# Fitting a nanobody to the charged helices of EspC

How does a binder grip a surface that is well served by water? This helical site mixes acidic and basic side chains with a few nonpolar ones, so covering one charge risks crowding its neighbor. The target is excreted virulence factor EspC (type VII ESX diderm) from Actinomycetes, possibly a single domain of it, and the binder is a nanobody. All structures and outcomes here are computed predictions, untested by experiment.

Target sequence: MKELTVITDSLRDEAHKWLTLSDRVAAIKTATEQLTLDASAFFVGDCTTAVHAKAYRDFHSFMVTIFTGAVTEFEQVGGALRHIADEYDRADEVISLDLNKIYSA

Starting nanobody: QVQLVESGGGLVQVGGSLRLSCVVSGSDFDFSLVGWYRQAPGKRREMVADIRPNGSTNYAGSVKGRFTISRDNAKKTSYLQMNNVKPEDTGVYYCRLYDWPSYWGQGTQVTVSS

Computed backbone of the complex, before any changes:
């Protein structure tokens, strides 16, 4: 009972950290997406300019993709930890386990 | 430099209502998860509710349906509306700002009396 409660509280704390990280990256992603409006004035008329415009678009798309993936992954980790904590709370009445050994090993 | 100041605590009758406030300064409040915790005498500090920057909320089972957490990013403030309070809601209520490191307020006492 006491050991299970401590582990569940630790899982919730970790869940909150991952969700906070996801929310912070989501803000960065939003800011990055807004830069497309600034870059929409691509010049077409010389090969060097066209190469720079394409390189920017490719890099921008890559960064948006990376941030999108990070937001999703961090959300999934935080959500999974919260879900596990909720499942342990539901099982608490039936099982008395030393979950410290499971987590500290 | 980061400060969290809780207020709104006090004495409340069973079944009554109380609204707690947590004003945050010196931080990136708009992008941080805010949690409310409580500690009754002789018990461990427990989570009560949390709210994400986008407004998504989560509640402990013991307060679900009775308490409502909210935030006002313009005022850098989180609120905990406590309705239909019970004797077991007595304790010191803390707000927490999830950052690296996390920050805690000083706490505000809530006492539920019959």
């Amino acid at each position: 009972m006491k050991e299970l409660t401590v582990i569940t509280d630790s899982l919730r704390d970790e869940a909150h950290k991952w969700l906070t990280l996801s929310d912070r990256v989501a803000a960065i992603k939003t800011a990055t997406e807004q830069l497309t409006l600034d870059a929409s004035a691509f010049f077409v008329g010389d090969c060097t300019t066209a190469v720079h415009a394409k390189a920017y678009r490719d890099f921008h798309s890559f960064m948006v993709t990376i941030f999108t993936g990070a937001v999703t992954e961090f959300e999934q980790v935080g959500g999974a930890l919260r879900h596990i904590a909720d499942e342990y709370d539901r099982a608490d009445e039936v099982i008395s386990l030393d979950l410290n050994k499971i987590y500290s090993a | 430099q980061v400060q969290l100041v809780e207020s709104g605590g006090g004495l409340v009758q069973v079944g009554g209502s109380l609204r707690l406030s947590c004003v945050v300064s010196g931080s990136d409040f708009d992008f941080s998860l805010v949690g409310w915790y409580r500690q009754a005498p002789g018990k461990r500090r427990e989570m009560v509710a949390d709210i994400r920057p986008n407004g998504s909320t989560n509640y402990a089972g013991s307060v679900k349906g009775r308490f409502t957490i909210s935030r006002d990013n313009a005022k850098k403030t989180s609120y905990l509306q406590m309705n239909n309070v019970k004797p077991e809601d007595t304790g010191v209520y803390y707000c927490r700002l999830y950052d690296w490191p996390s920050y805690w307020g000083q706490g505000t006492q809530v006492t539920v009396s019959s």

Numbering runs sequentially along each chain rather than by an antibody scheme. Each round mutates the best design so far, called the reference, and is compared with it. Mutated residues belong to the nanobody, and the partners they touch belong to the target.

## The loops over the central helix

Round 1 makes Arg52Trp in CDR2, where arginine lies against target Leu19 and forms salt bridges with Asp23 and Glu75. Predicted binding is greatly reduced, and no reliable complex emerges. A bulky, neutral ring probably cannot satisfy the two carboxylates.

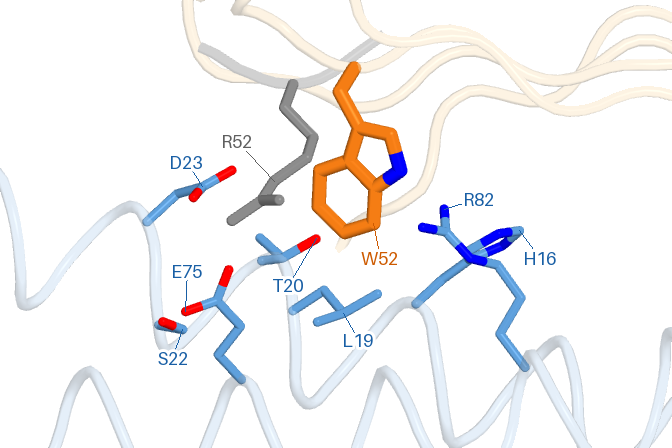
Arg52Trp near target Leu19, Asp23 and Glu75, with the old side chain gray, the new one orange and target residues blue. Only one of the repeated predictions is pictured each time, with dashes for its possible hydrogen bonds; the discussion ignores those that don't recur across predictions.

Round 2 combines Ser32Ala in CDR1 with Tyr98Glu in CDR3. The serine hydrogen-bonds to target Arg24, while the tyrosine hydrogen-bonds to His16 and covers both His16 and Thr20. Predicted binding is essentially unchanged, so the reference stays. Ala32 makes no lasting contact, and Glu98 still touches His16 but sits near the like-charged Asp13. New salt bridges from nanobody framework Arg44 to target Asp89 and Asp92 may offset these costs.

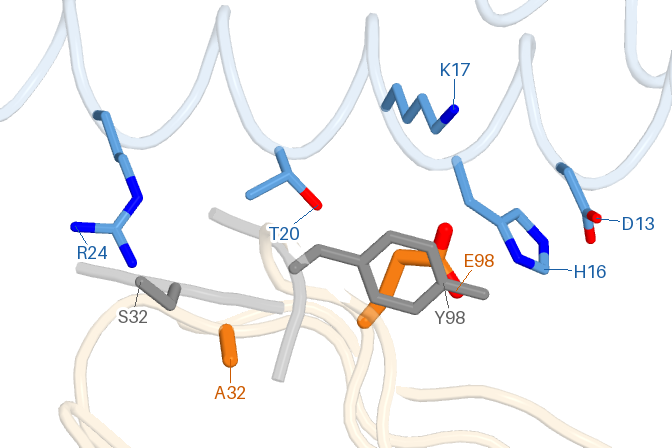
Tyr98Glu and Ser32Ala near target Asp13, His16, Thr20 and Arg24.

Round 3 pairs Phe31Leu with Leu33Val in CDR1. Phe31 rests against target Arg24 and Ala27, with a backbone hydrogen bond to Arg24, and Leu33 touches His16 and Leu19. The pair scores below the reference and leaves the binding geometry uncertain. Both side chains shrink, so lost nonpolar contact is a plausible cause.

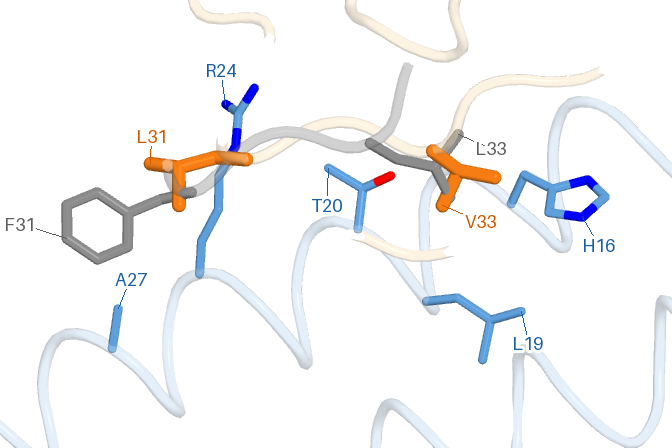
Phe31Leu and Leu33Val near target His16, Leu19, Arg24 and Ala27.

Round 4 takes Phe31Leu, again at the Arg24 and Ala27 patch, with Asn58His in CDR2, where asparagine leans on target Arg82. Predicted binding is improved, and both mutations enter the reference. Leu31 keeps the backbone bond and side-chain contact with Arg24. His58 stays against Arg82 and adds a hydrogen bond to Asp86, which may help, though neither mutation is tested alone. Since Leu31 is tolerated here, Val33 becomes the likelier cause of the previous loss.

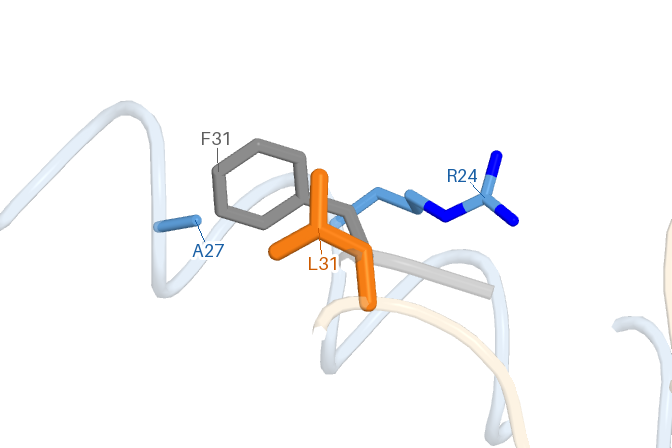
Phe31Leu beside target Arg24 and Ala27.

## The residues facing His16 and Asp13

Round 5 introduces Asp50Ala and Tyr98Ile. Asp50, in CDR2, hydrogen-bonds to target His16 and pairs with Arg82, while Tyr98 covers His16 and Thr20. This variant scores below the reference. Ala50 only grazes His16, and although Ile98 and nanobody Met47 touch that histidine, Leu31 and Ser32 let go of target Arg24. Removing a carboxylate with two polar partners is a likely cost, but its effect is not isolated.

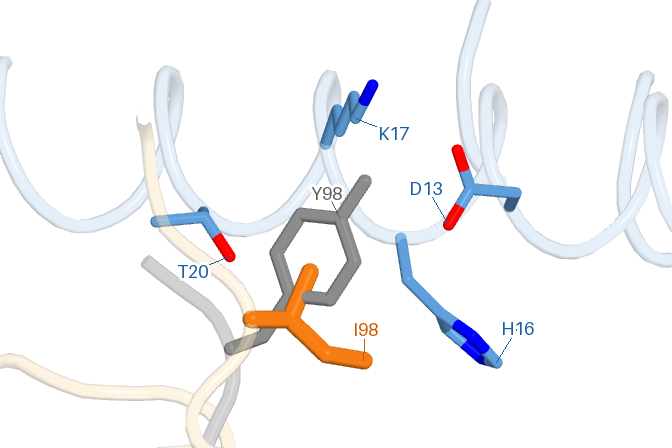
Tyr98Ile near target Asp13, His16, Lys17 and Thr20.

Round 6 applies Arg96Lys to the CDR3 residue that forms a salt bridge with target Asp13. Predicted binding is about the same, and the arginine stays. Lysine preserves the bridge, so either cation seems to serve.

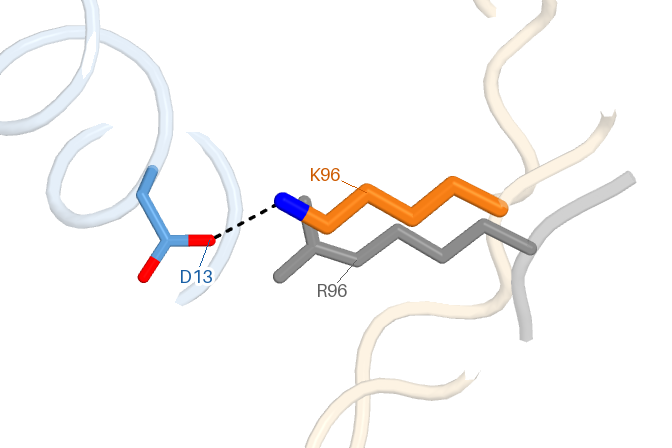
Arg96Lys beside target Asp13.

Round 7 replaces the same Asp13 partner through Arg96Pro, alongside Asp28Asn at a CDR1 position that just brushes target Arg24. The design scores level with the reference and is not kept. Asn28 remains marginal, and Pro96 has no stable partner. Nanobody Leu33 gains a backbone hydrogen bond to target Thr20, while Arg52 loses touch with Leu19 and Trp100 with Thr20. The Asp13 bridge appears dispensable, perhaps because water can replace it.

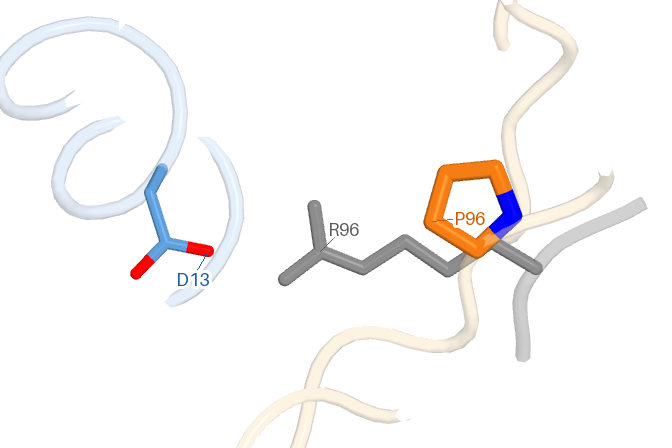
Arg96Pro beside target Asp13.

## CDR2 and its flanking contacts

Round 8 joins Arg52His, at the contact with target Leu19, Asp23 and Glu75, to Tyr98Phe, over His16 and Thr20. Predicted binding is sharply reduced, with no dependable placement of the nanobody. Histidine is shorter than arginine and mostly neutral, so round 1 points suspicion toward position 52.

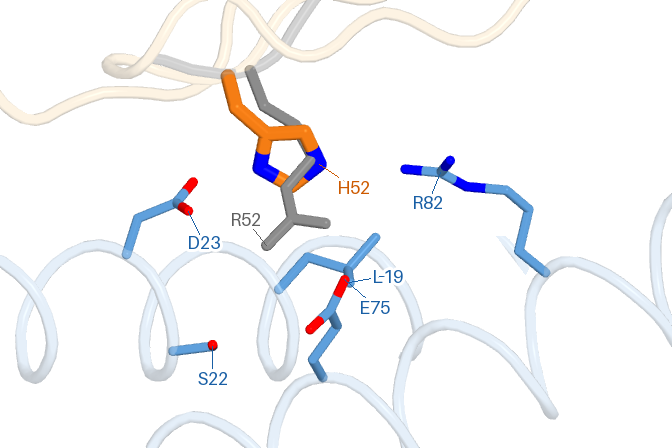
Arg52His near target Leu19, Asp23 and Glu75.

In round 9, Arg52Ile and Arg96Asn replace the arginines that pair with target Asp23 and Glu75, and with Asp13, respectively. The result scores far below the reference and again lacks a trustworthy arrangement. Because position 96 tolerates even proline, the uncharged Ile52 is the more probable cause.

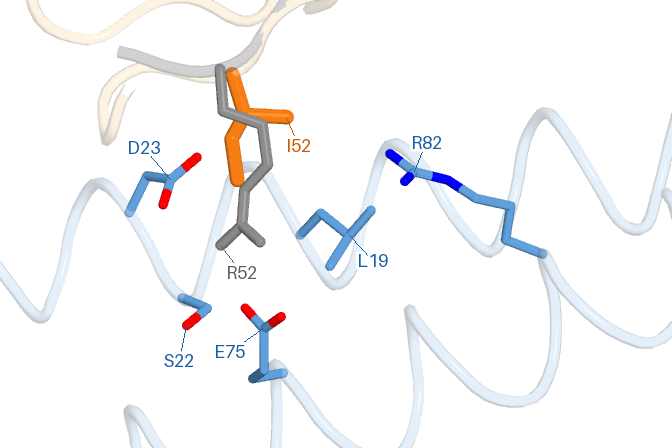
Arg52Ile, laid onto the earlier design's pose, near target Leu19, Asp23 and Glu75.

Round 10 tests Leu31Glu and His58Lys. Leu31 lies along target Arg24 and bonds to it through the backbone, while His58 touches Arg82 and hydrogen-bonds to Asp86. Predicted binding is reduced. Glu31 retains only the backbone bond and forms no salt bridge. Lys58 pairs with Asp86 but puts positive charge against Arg82. Lost nonpolar contact at 31, repulsion at 58, or both could be responsible.

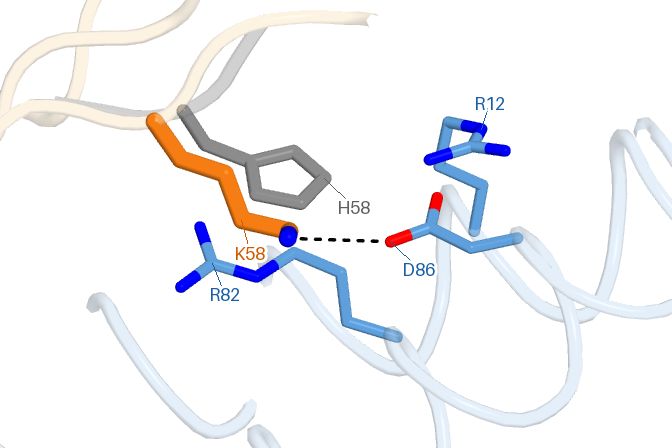
His58Lys near target Arg12, Arg82 and Asp86.

Round 11 brings Leu33Ile together with Tyr98Phe. Both old residues touch target His16, and the tyrosine also meets Thr20. The score hardly moves, and neither mutation is kept. Ile33 reaches His16 and Leu19, Phe98 keeps only His16, and nanobody Leu31 and Ser32 release Arg24. Gains and losses may balance. The tolerance of Phe98 also supports blaming His52 in round 8.

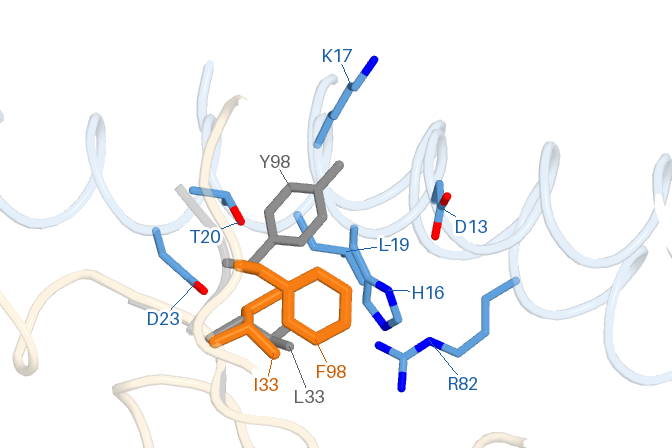
Tyr98Phe and Leu33Ile near target His16, Leu19 and Thr20.

Round 12 makes Arg52Lys alone, at the residue spanning target Leu19, Asp23 and Glu75. The variant falls far below the reference, and no convincing complex forms. Positive charge alone is apparently insufficient. Arginine's long reach and flat guanidinium group, able to donate hydrogen bonds in several directions, would explain why every replacement tried is costly.

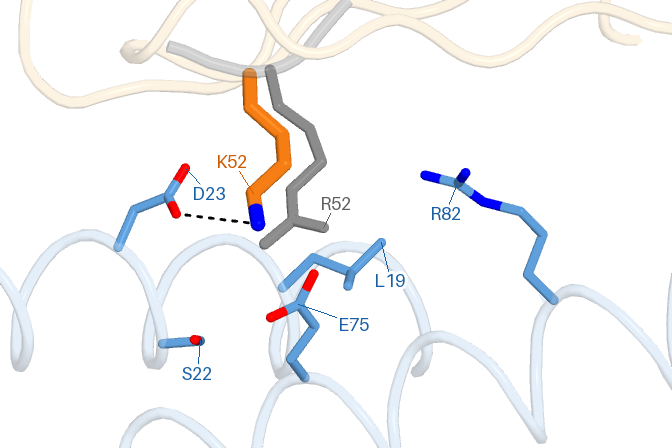
Arg52Lys near target Leu19, Asp23 and Glu75.

Round 13 is His58Arg, at the contact with target Arg82 and Asp86. Predicted binding is effectively unchanged, so histidine stays. Arg58 still touches Arg82 and forms a salt bridge with Asp86, but carries its charge close to both Arg12 and Arg82. Nanobody Arg96 and Ser102 also gain contacts with target Asp13. Attraction and repulsion may cancel, and this tolerance of a cation makes Glu31 more suspect in round 10.

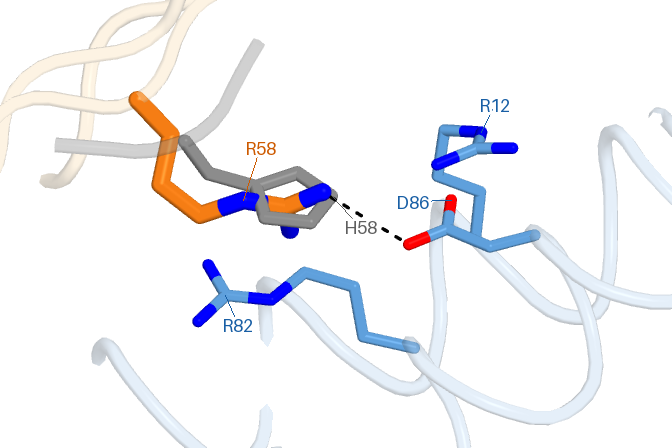
His58Arg near target Arg12, Arg82 and Asp86.

Round 14 makes Pro53Ala in CDR2, where the proline ring rests on target Asp23. It scores above the reference and is carried forward. Ala53 keeps that contact and adds a backbone hydrogen bond to Asp23. Nanobody Arg52 settles against Asp23 and Glu75, and the Leu33 backbone bonds to target Thr20. Proline has no backbone NH, so restoring that donor beside a carboxylate plausibly explains the gain.

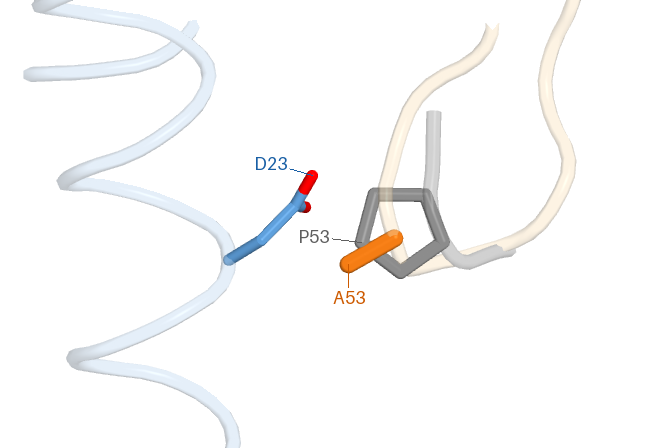
Pro53Ala beside target Asp23.

## Position 98 and the edges of the site

Round 15 combines His58Asn with Tyr98Phe. His58 contacts target Arg82 and Asp86, while Tyr98 now touches Asp13 and His16 and hydrogen-bonds to the latter. Predicted binding is about unchanged, and the reference stands. Asn58 keeps only Arg82 and Phe98 only His16, while nanobody Leu33 loses Leu19 and Arg52 fits less closely against Glu75. Neither lost hydrogen bond seems essential, which cautions against crediting round 4 to His58.

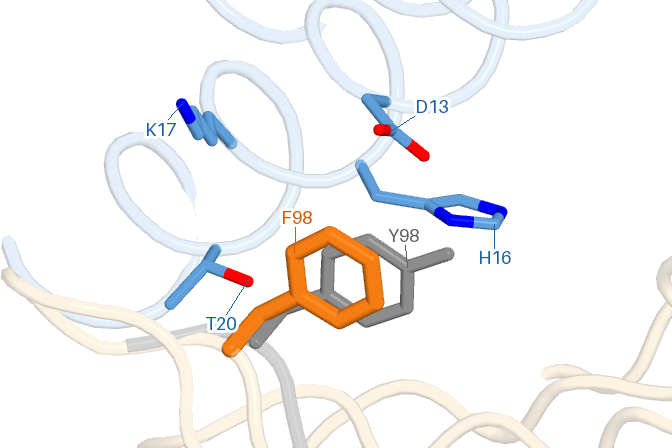
Tyr98Phe near target Asp13, His16, Lys17 and Thr20.

Round 16 makes Tyr98Val and Ser102Phe in CDR3. The tyrosine contacts target Asp13 and His16, and the serine scarcely reaches Lys17. Predicted binding is improved, and both mutations are kept. Val98 fits against His16 and Thr20, Phe102 lies across Asp13 and Lys17, and nanobody Arg96 gains a hydrogen bond to His16. Leu33 again loses Leu19, and Arg52 some closeness to Glu75. The new ring may cover the nonpolar stem of Lys17 while valine leaves room nearby, but their contributions cannot be separated.

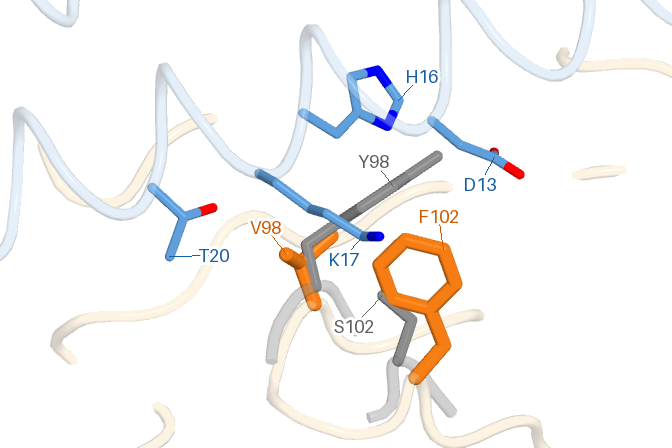
Tyr98Val and Ser102Phe near target Asp13, His16, Lys17 and Thr20.

## The assembled interface

This last design is the best overall, carrying Phe31Leu, Pro53Ala, Asn58His, Tyr98Val and Ser102Phe. It scores far above the start, and its interface is predicted with confidence.

Final nanobody: QVQLVESGGGLVQVGGSLRLSCVVSGSDFDLSLVGWYRQAPGKRREMVADIRANGSTHYAGSVKGRFTISRDNAKKTSYLQMNNVKPEDTGVYYCRLVDWPFYWGQGTQVTVSS

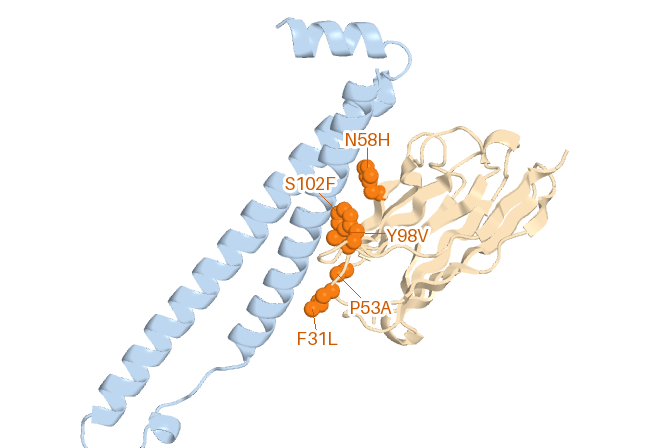
The final complex, with the target pale blue, the nanobody pale orange and side chains that differ from the start as orange spheres.

Above all, the predictions favor arginine at nanobody position 52, bridging target Asp23 and Glu75, with alanine at 53 offering its backbone to Asp23. They also support keeping an acid at 50 for target His16 and Arg82, leucine or isoleucine at 33 against His16, and a nonpolar residue at 31 along Arg24, although that evidence comes from paired mutations.

In CDR3, they favor valine at 98 together with phenylalanine at 102, covering target Asp13, His16, Lys17 and Thr20. Nanobody Asp99 and Trp100, never varied, add a salt bridge to target Arg24 and contact with Lys17, Thr20 and Leu21. Positions 58 and 96 look more permissive.

The predictions argue against replacing Arg52, even with lysine, and counsel caution with valine at 33, alanine at 50 and glutamate at 31. On this crowded surface, a new charge needs to be judged against all its neighbors, because an added salt bridge need not improve predicted binding.